# A nanobody against a DNA polymerase beta subunit

Target, a DNA polymerase beta subunit: MTKLSISNSDKKILEQILSKYPYRFYAYGSRTKGTARKYSDLDLCYQEEIPSYVLIEIKKDLEESNLPFIVELVNWKYMRPTFQKMIKKDLLPLS

Starting nanobody: QVQLQESGGGLVQAGGSLRLSCAVSGSISSLYSVGWYRQAPGKQREFVASILSSGSTYYRDSVKGRFTISRDNAKNTVYLQMNSLKPEDTAVYYCNAYLLQPGVLEPGIHYWGQGTQVTVSS

In silico complex, binder last:
């Protein structure tokens, strides 16, 4: 069972930011696999078409937040197909 | 499939109040979220408030404490109570509904209303 490896207070901050935007985000990488270190990035991806100015706002909200790690946002569509295949079963929807 | 109709906009003096309504066709409880966005002339659309199917509510910082989002499931309607209005709240307010589709990496579906004008005079 996949679980997001972040504190409850950090999860609440993340949800507060992402819930302002009607888009679906997924976590992947070390924080979904139990291998995250204290300051590991949080890797998120999205598949929906998000307008550039909205994406800039989302990134700004994340950067200006009290989260203790960097949040990376990656468009699923532009990931390499071999990487997509590797992580697909471990994607954790945040909505 | 989902249609949204906003109402309740108008002209109001600064410090006044308005209540916006968003009537949702179909069952409001099947939507992930219903929310309000606004757009002033020459500016990009911005988030105002949302209510999730769980009942959790979220607000843009500049409206927190002044605006309250709520819903009435029996009437399939979401409300935005706007108090202590300021001229900078002047905008067209849009209702948005977001429907999640089952399945990993299935995009959600956005529904938008046509908007209702709110004008706050000083």
């Amino acid at each position: 069972m996949t679980k997001l490896s972040i504190s409850n207070s950090d999860k609440k901050i993340l949800e507060q930011i992402l819930s302002k935007y009607p888009y679906r985000f997924y976590a992947y990488g070390s924080r979904t696999k139990g291998t995250a270190r204290k300051y590991s990035d949080l890797d998120l991806c999205y598949q929906e078409e998000i307008p550039s100015y909205v994406l800039i706002e989302i990134k700004k909200d994340l950067e200006e937040s009290n989260l203790p790690f960097i949040v990376e946002l990656v468009n699923w569509k532009y990931m390499r197909p071999t990487f997509q295949k590797m992580i697909k079963k471990d994607l954790l929807p945040l909505s | 499939q989902v249609q949204l109709q906003e109402s309740g906009g108008g002209l109001v003096q600064a410090g006044g109040s308005l209540r916006l309504s968003c009537a949702v066709s179909g069952s409001i409880s099947s939507l992930y979220s219903v929310g309000w966005y606004r757009q002033a002339p020459g500016k990009q659309r911005e988030f105002v408030a949302s209510i999730l199917s769980s009942g959790s509510t979220y607000y843009r910082d500049s409206v927190k404490g002044r605006f309250t989002i709520s819903r009435d499931n029996a009437k399939n309607t979401v409300y935005l109570q706007m108090n202590s209005l300021k001229p900078e709240d002047t905008a067209v307010y849009y209702c948005n509904a977001y429907l999640l589709q089952p399945g990993v990496l299935e995009p959600g579906i956005h529904y938008w209303g046509q908007g209702t004008q709110v004008t706050v005079s000083s």

Numbering runs sequentially along each chain, without an antibody scheme. Every structure and binding outcome here came from computation rather than experiment.

The site centred on the target loop carrying P22, Y23, R24 and Y26. The binder's CDR3 lay along it and reached target E48, W76, K88 and L91. Its CDR2 and framework met a target helix at Q16, S19 and K20. Each design made swaps in the parent sequence, the best binder so far.

## Around target P22

Against the starting sequence, Y to F at position 58 with Y to S at position 98 was computed as strongly negative for binding. No reliable pose emerged. Binder Y58 had rested on target Q16 and S19. Binder Y98 had packed against target P22, Y23 and E48 while hydrogen bonding to E48 and the R24 backbone. Serine probably could not span that space, although neither swap was tested alone.

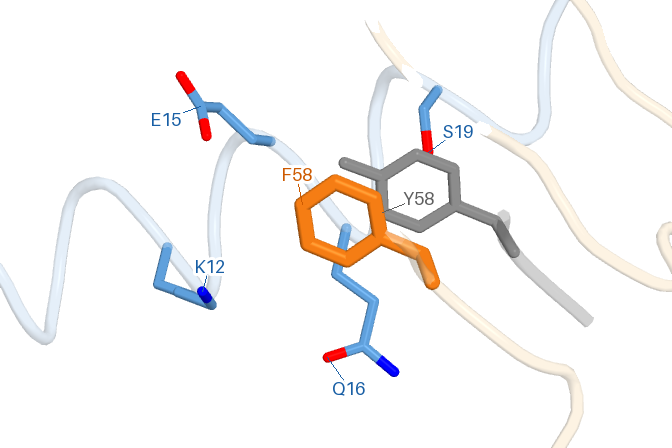
Y to F at binder position 58 near target Q16 and S19, with the old side chain gray, the new orange and target residues blue. Here and below, any dashes link polar atoms that lie close in one sampled model; the discussion ignores those that don't recur across predictions.

For S to Q at position 50, predicted affinity held steady. Serine had grazed target S19. Glutamine reached along target S19 to P22 but only brushed those residues, so its extra length apparently added little.

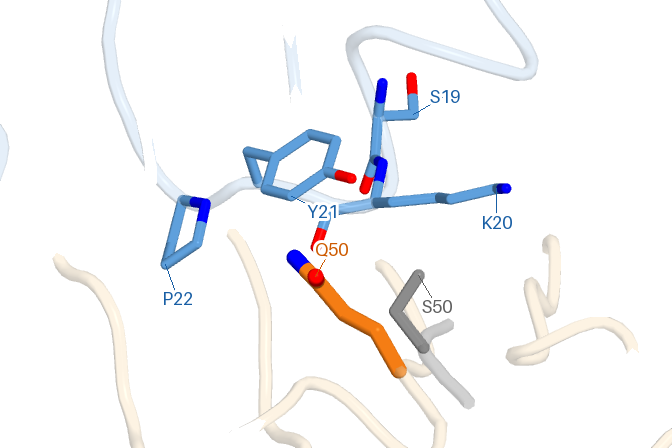
S to Q at position 50, beside target S19 to P22.

Y to V at position 98 with H to M at position 110 made the nanobody a far worse predicted binder, with no dependable pose. Both original rings had contacted target P22 and Y23, and binder H110 had hydrogen bonded to the P22 backbone. Two nonpolar replacements plausibly sacrificed both polar bonding and ring packing.

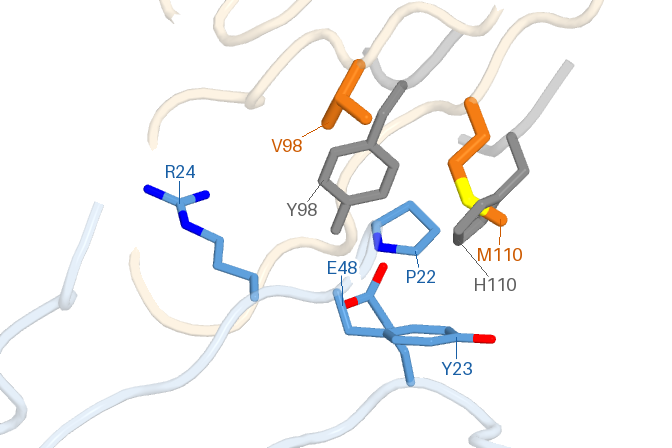
Y to V at 98 and H to M at 110, with target P22, Y23, R24 and E48.

As far as predicted binding went, Y to E at position 98 was severely detrimental. This swap alone left the pose uncertain. Glutamate removed the ring from the target loop and would put negative charge near target E48, a likely repulsion.

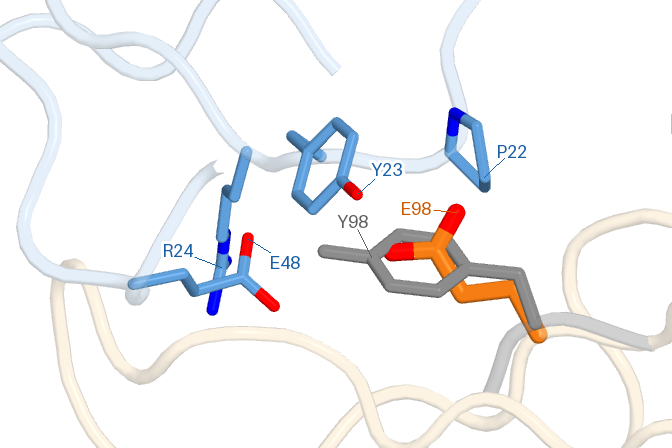
Y to E at position 98, overlaid on the parent pose near target P22 and E48.

## The R24 flank and the S19 helix

The sequence containing L to I at position 100 and E to D at position 106 was predicted to bind about as tightly as its parent. Binder I100 kept leucine's contact with target R24 and added S95, while D106, like the glutamate before it, hardly met the target. Binder V104 and P107 lost their packing on target L91 and E48, perhaps cancelling any gain.

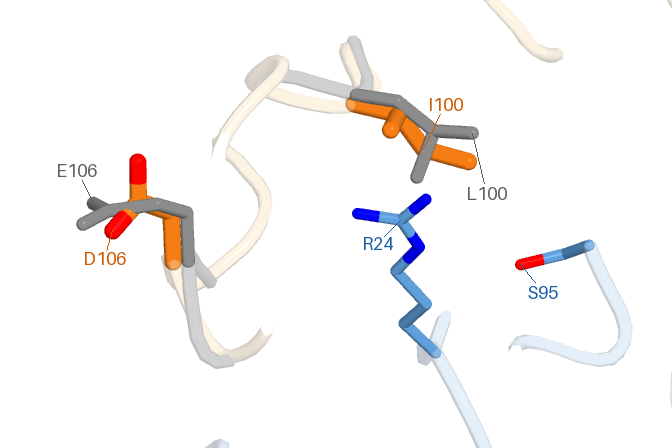
L to I at 100 and E to D at 106, with target R24 and S95.

Computed against the still unchanged parent, Y to N at position 58 with V to I at position 104 was positive for binding. Where tyrosine had leaned on the helix, binder N58 hydrogen bonded to the side chain and backbone of target S19 and packed against K20. Binder I104, one carbon larger than valine, extended its contact from target L91 to Y26 and P93. An amide suits exposed polar groups and a larger aliphatic group suits a hydrophobic patch, so either could have helped. Both entered the parent sequence.

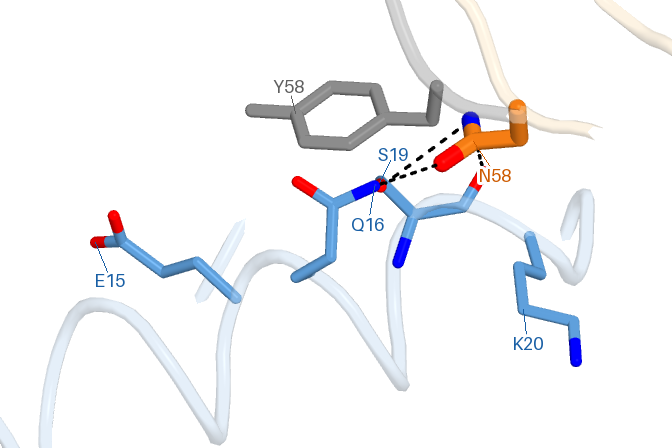
Y to N at position 58, beside target Q16, S19 and K20.

For N to E at position 58 with L to I at position 100, predicted affinity declined sharply, and no convincing pose remained. Glutamate cannot donate a hydrogen bond to the target S19 backbone as asparagine can. Isoleucine had earlier been tolerated against target R24, making position 58 the likelier cause.

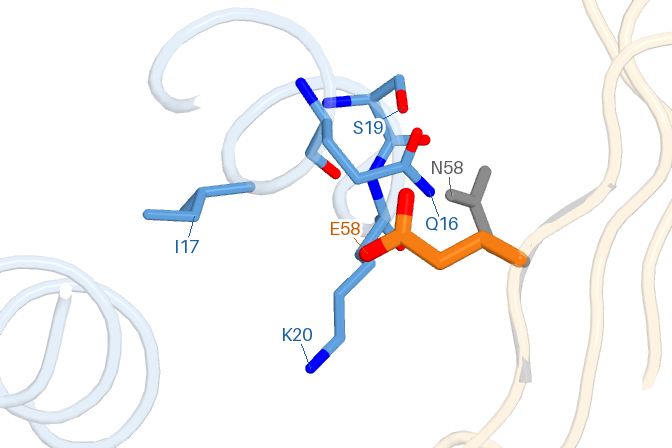
N to E at position 58, overlaid on the parent pose near target S19 and K20.

S to H at position 50 with L to Q at position 100 made little difference to modelled binding. Histidine turned serine's glancing contact into a hydrogen bond with the target S19 backbone and lay against K20. Glutamine kept the contact with target R24 and bonded to S95. Binder P107, however, lost its packing on target E48. New hydrogen bonds did not guarantee a gain, and the parent stayed.

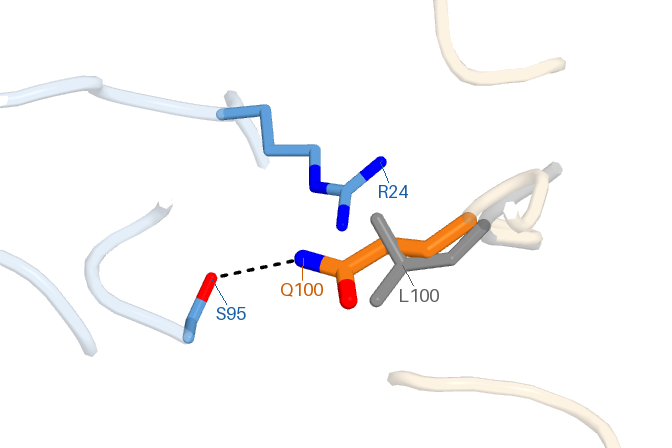
L to Q at position 100, with target R24 and S95.

## Along CDR3

For predicted binding, Y to R at position 98 was highly detrimental, and the binder could not be placed with confidence. Arginine might in principle pair with target E48, but it apparently could not replace a rigid ring that also fitted against target P22 and Y23.

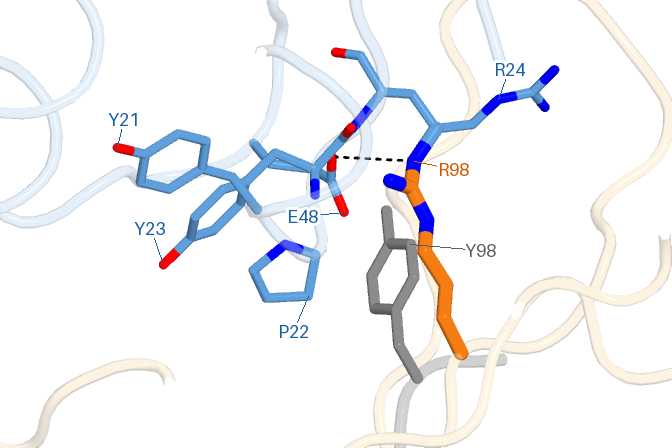
Y to R at position 98, among target P22, Y23, R24 and E48.

The sequence containing G to D at position 103 and I to V at position 104 was predicted to bind more loosely. Binder D103 kept glycine's backbone bond to target R24. Valine gained backbone bonds to target R24 and Y26 but, of isoleucine's packing partners, retained only P93. Binder L105 also lost its hold on target Y26 and W76. The lost packing seemingly outweighed the new bonds, including others from binder E106 and H110.

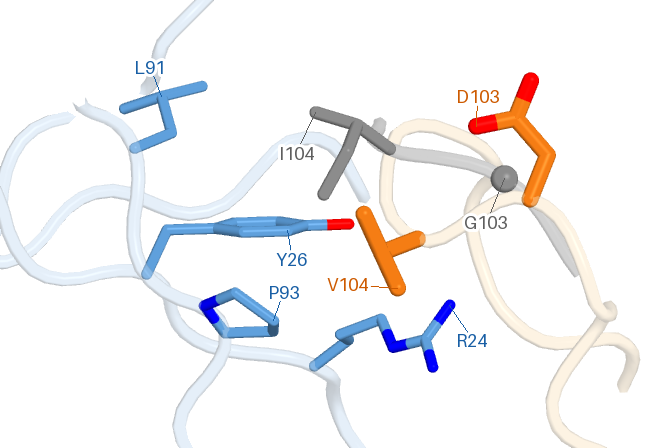
G to D at 103 and I to V at 104, with target R24, Y26, L91 and P93.

Compared with the parent, L to Q at position 100 with H to N at position 110 was computed as positive for binding. Glutamine again lay along target R24 and added a hydrogen bond to S95. Asparagine preserved histidine's bond and packing with target P22 but gave up Y23. Binder G103 lost its bond to target R24, and binder P107 its packing on target E48. Because glutamine had also appeared in a neutral design, its new bond might not explain the whole gain. Both swaps were carried forward.

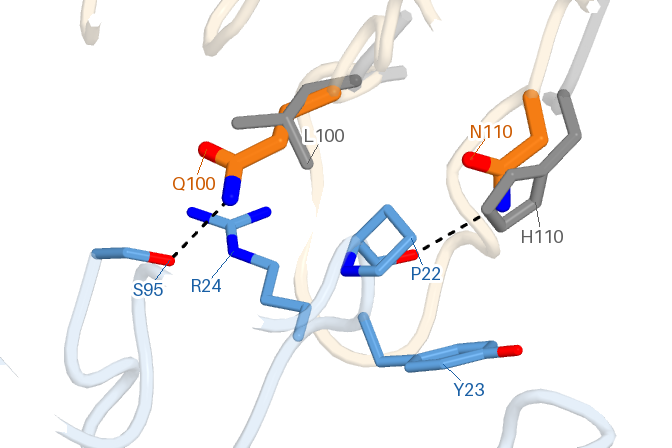
L to Q at 100 and H to N at 110, with target P22, Y23, R24 and S95.

For Y to Q at position 32 with L to R at position 105, expected affinity fell steeply, leaving no trustworthy pose. Binder Y32 had rested on target S95, and binder L105 had sat among target Y26, W76 and L91. A charge in that hydrophobic cluster was probably costly, though losing the tyrosine may have contributed.

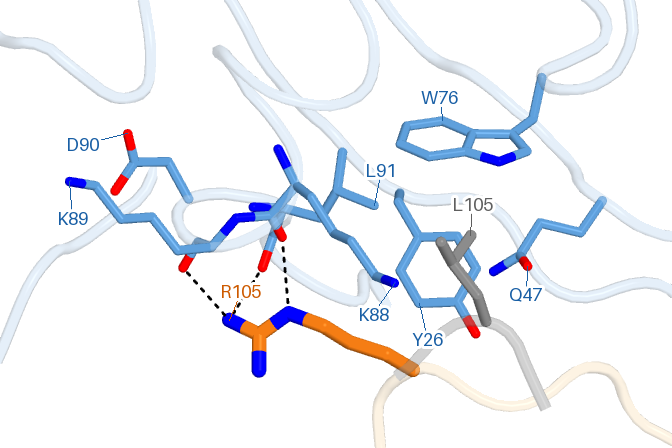
L to R at position 105, among target Y26, W76, K88 and L91.

I to V at position 104 with G to Q at position 108 made predicted binding much worse, and the pose was unresolved. Valine shortened the side chain facing target Y26, L91 and P93. Binder G108 had bonded through its backbone to target E48, and glutamine may have disfavored a loop shape that glycine allowed.

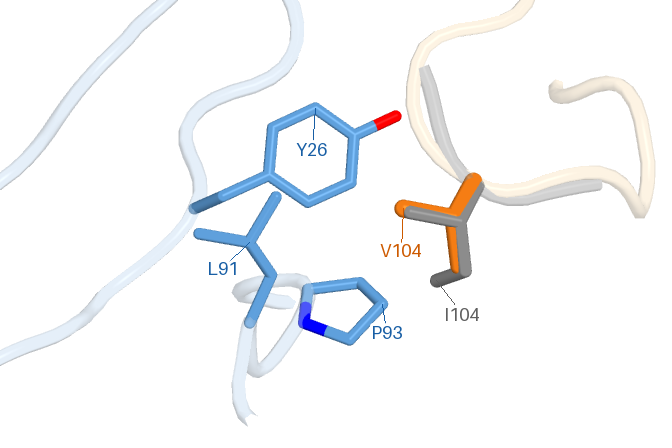
I to V at position 104, with target Y26, L91 and P93.

As far as modelled binding went, Q to K at position 100 with N to L at position 110 was very detrimental. Lysine lost the packing on target R24 and the bond to S95, merely skimming L94 and S95. Leucine still touched target P22 but could not bond to its backbone. Binder Y32 and Y37 also lost packing. New contacts elsewhere in CDR3 apparently did not compensate.

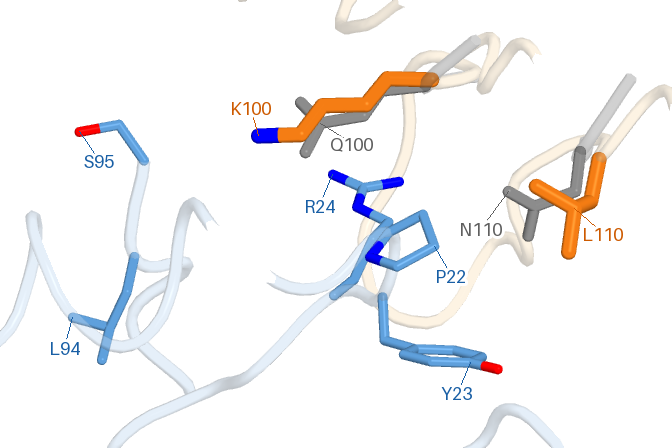
Q to K at 100 and N to L at 110, with target P22, R24, L94 and S95.

The sequence containing E to D at position 106 and P to S at position 107 was predicted to bind far more loosely, without a credible pose. Both original residues had only grazed the target around Q47, so contacts did not explain the result. Proline may have held CDR3 in shape.

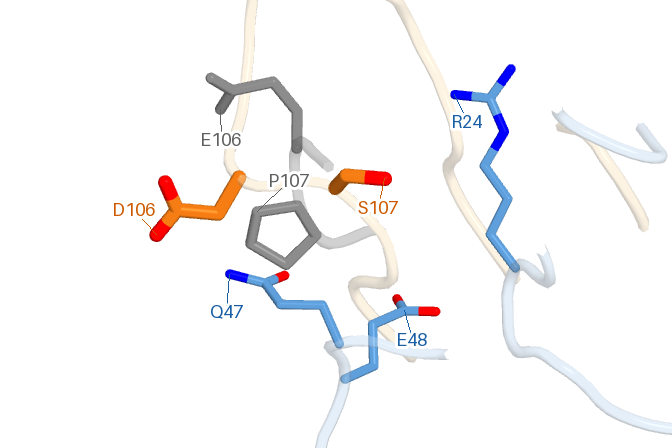
E to D at 106 and P to S at 107, overlaid on the parent pose near target Q47 and E48.

## The central loop and its neighboring helix

Computed against the parent, Y to M at position 98 with Q to R at position 100 was negative for binding. Methionine packed against target P22, Y23 and R24 but lacked tyrosine's hydrogen bonds. Arginine made no lasting contact where glutamine had engaged target R24 and S95. CDR2 contacts shifted toward target E15 and Q16, and binder N110 lost its packing on target P22. Hydrophobic bulk seemed to replace only part of tyrosine's role.

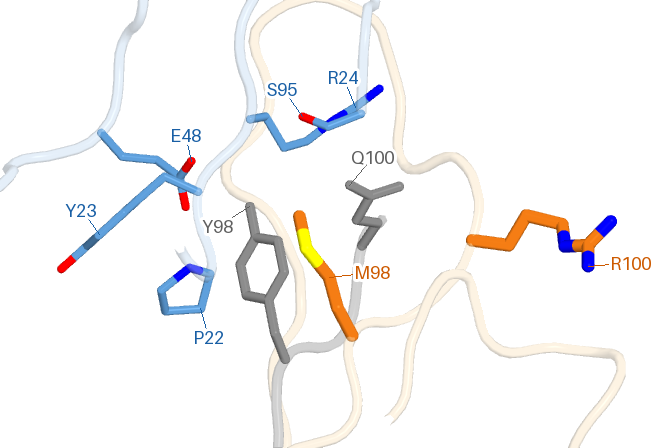
Y to M at 98 and Q to R at 100, with target P22, Y23, R24, E48 and S95.

For S to N at position 50, predicted affinity improved, and the swap was kept. Serine had only brushed target S19 and K20, whereas asparagine hydrogen bonded to the S19 backbone. In earlier parents, glutamine had missed that bond and histidine had made it without net gain, suggesting that the compact amide's fit mattered too.

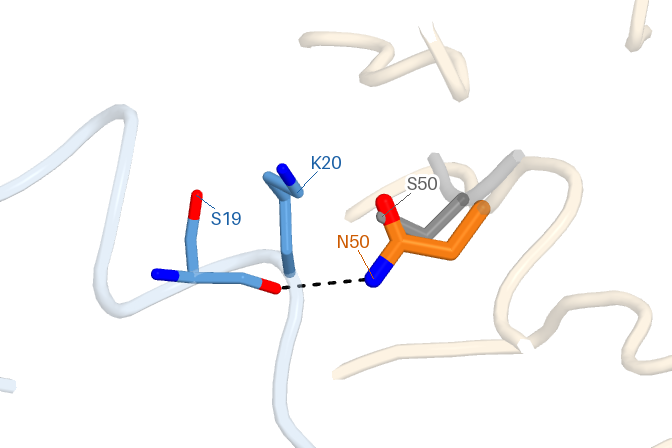
S to N at position 50, beside target S19 and K20.

## The whole interface

The best design carried N50, N58, Q100, I104 and N110. It had a confidently modelled interface and was predicted to bind far better than the start.

Final sequence: QVQLQESGGGLVQAGGSLRLSCAVSGSISSLYSVGWYRQAPGKQREFVANILSSGSTNYRDSVKGRFTISRDNAKNTVYLQMNSLKPEDTAVYYCNAYLQQPGILEPGINYWGQGTQVTVSS

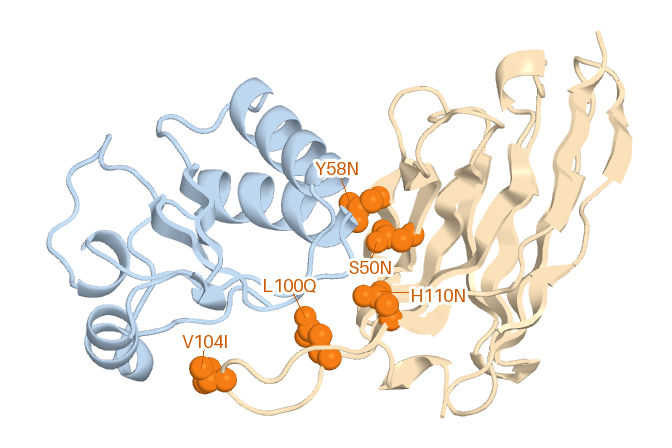
The final complex, with the target pale blue, the binder pale orange and changed side chains as orange spheres.

The predictions favored tyrosine at binder position 98, combining ring packing on target P22 and Y23 with hydrogen bonds to R24 and E48. They favored aliphatic side chains at binder 104 and 105, isoleucine and leucine, against the patch around target Y26 and L91. Neutral amides suited the polar sites: asparagine at 50 and 58 for target S19, glutamine at 100 for target S95, and asparagine at 110 for the target P22 backbone. Of the retained swaps, only the one at 50 was tested alone.

The predictions argued most clearly against replacing binder Y98. Paired swaps also cautioned against charge at binder 58, 100, 103 or 105, nonpolar side chains at 110, and changes to binder P107 or G108, which may shape the loop.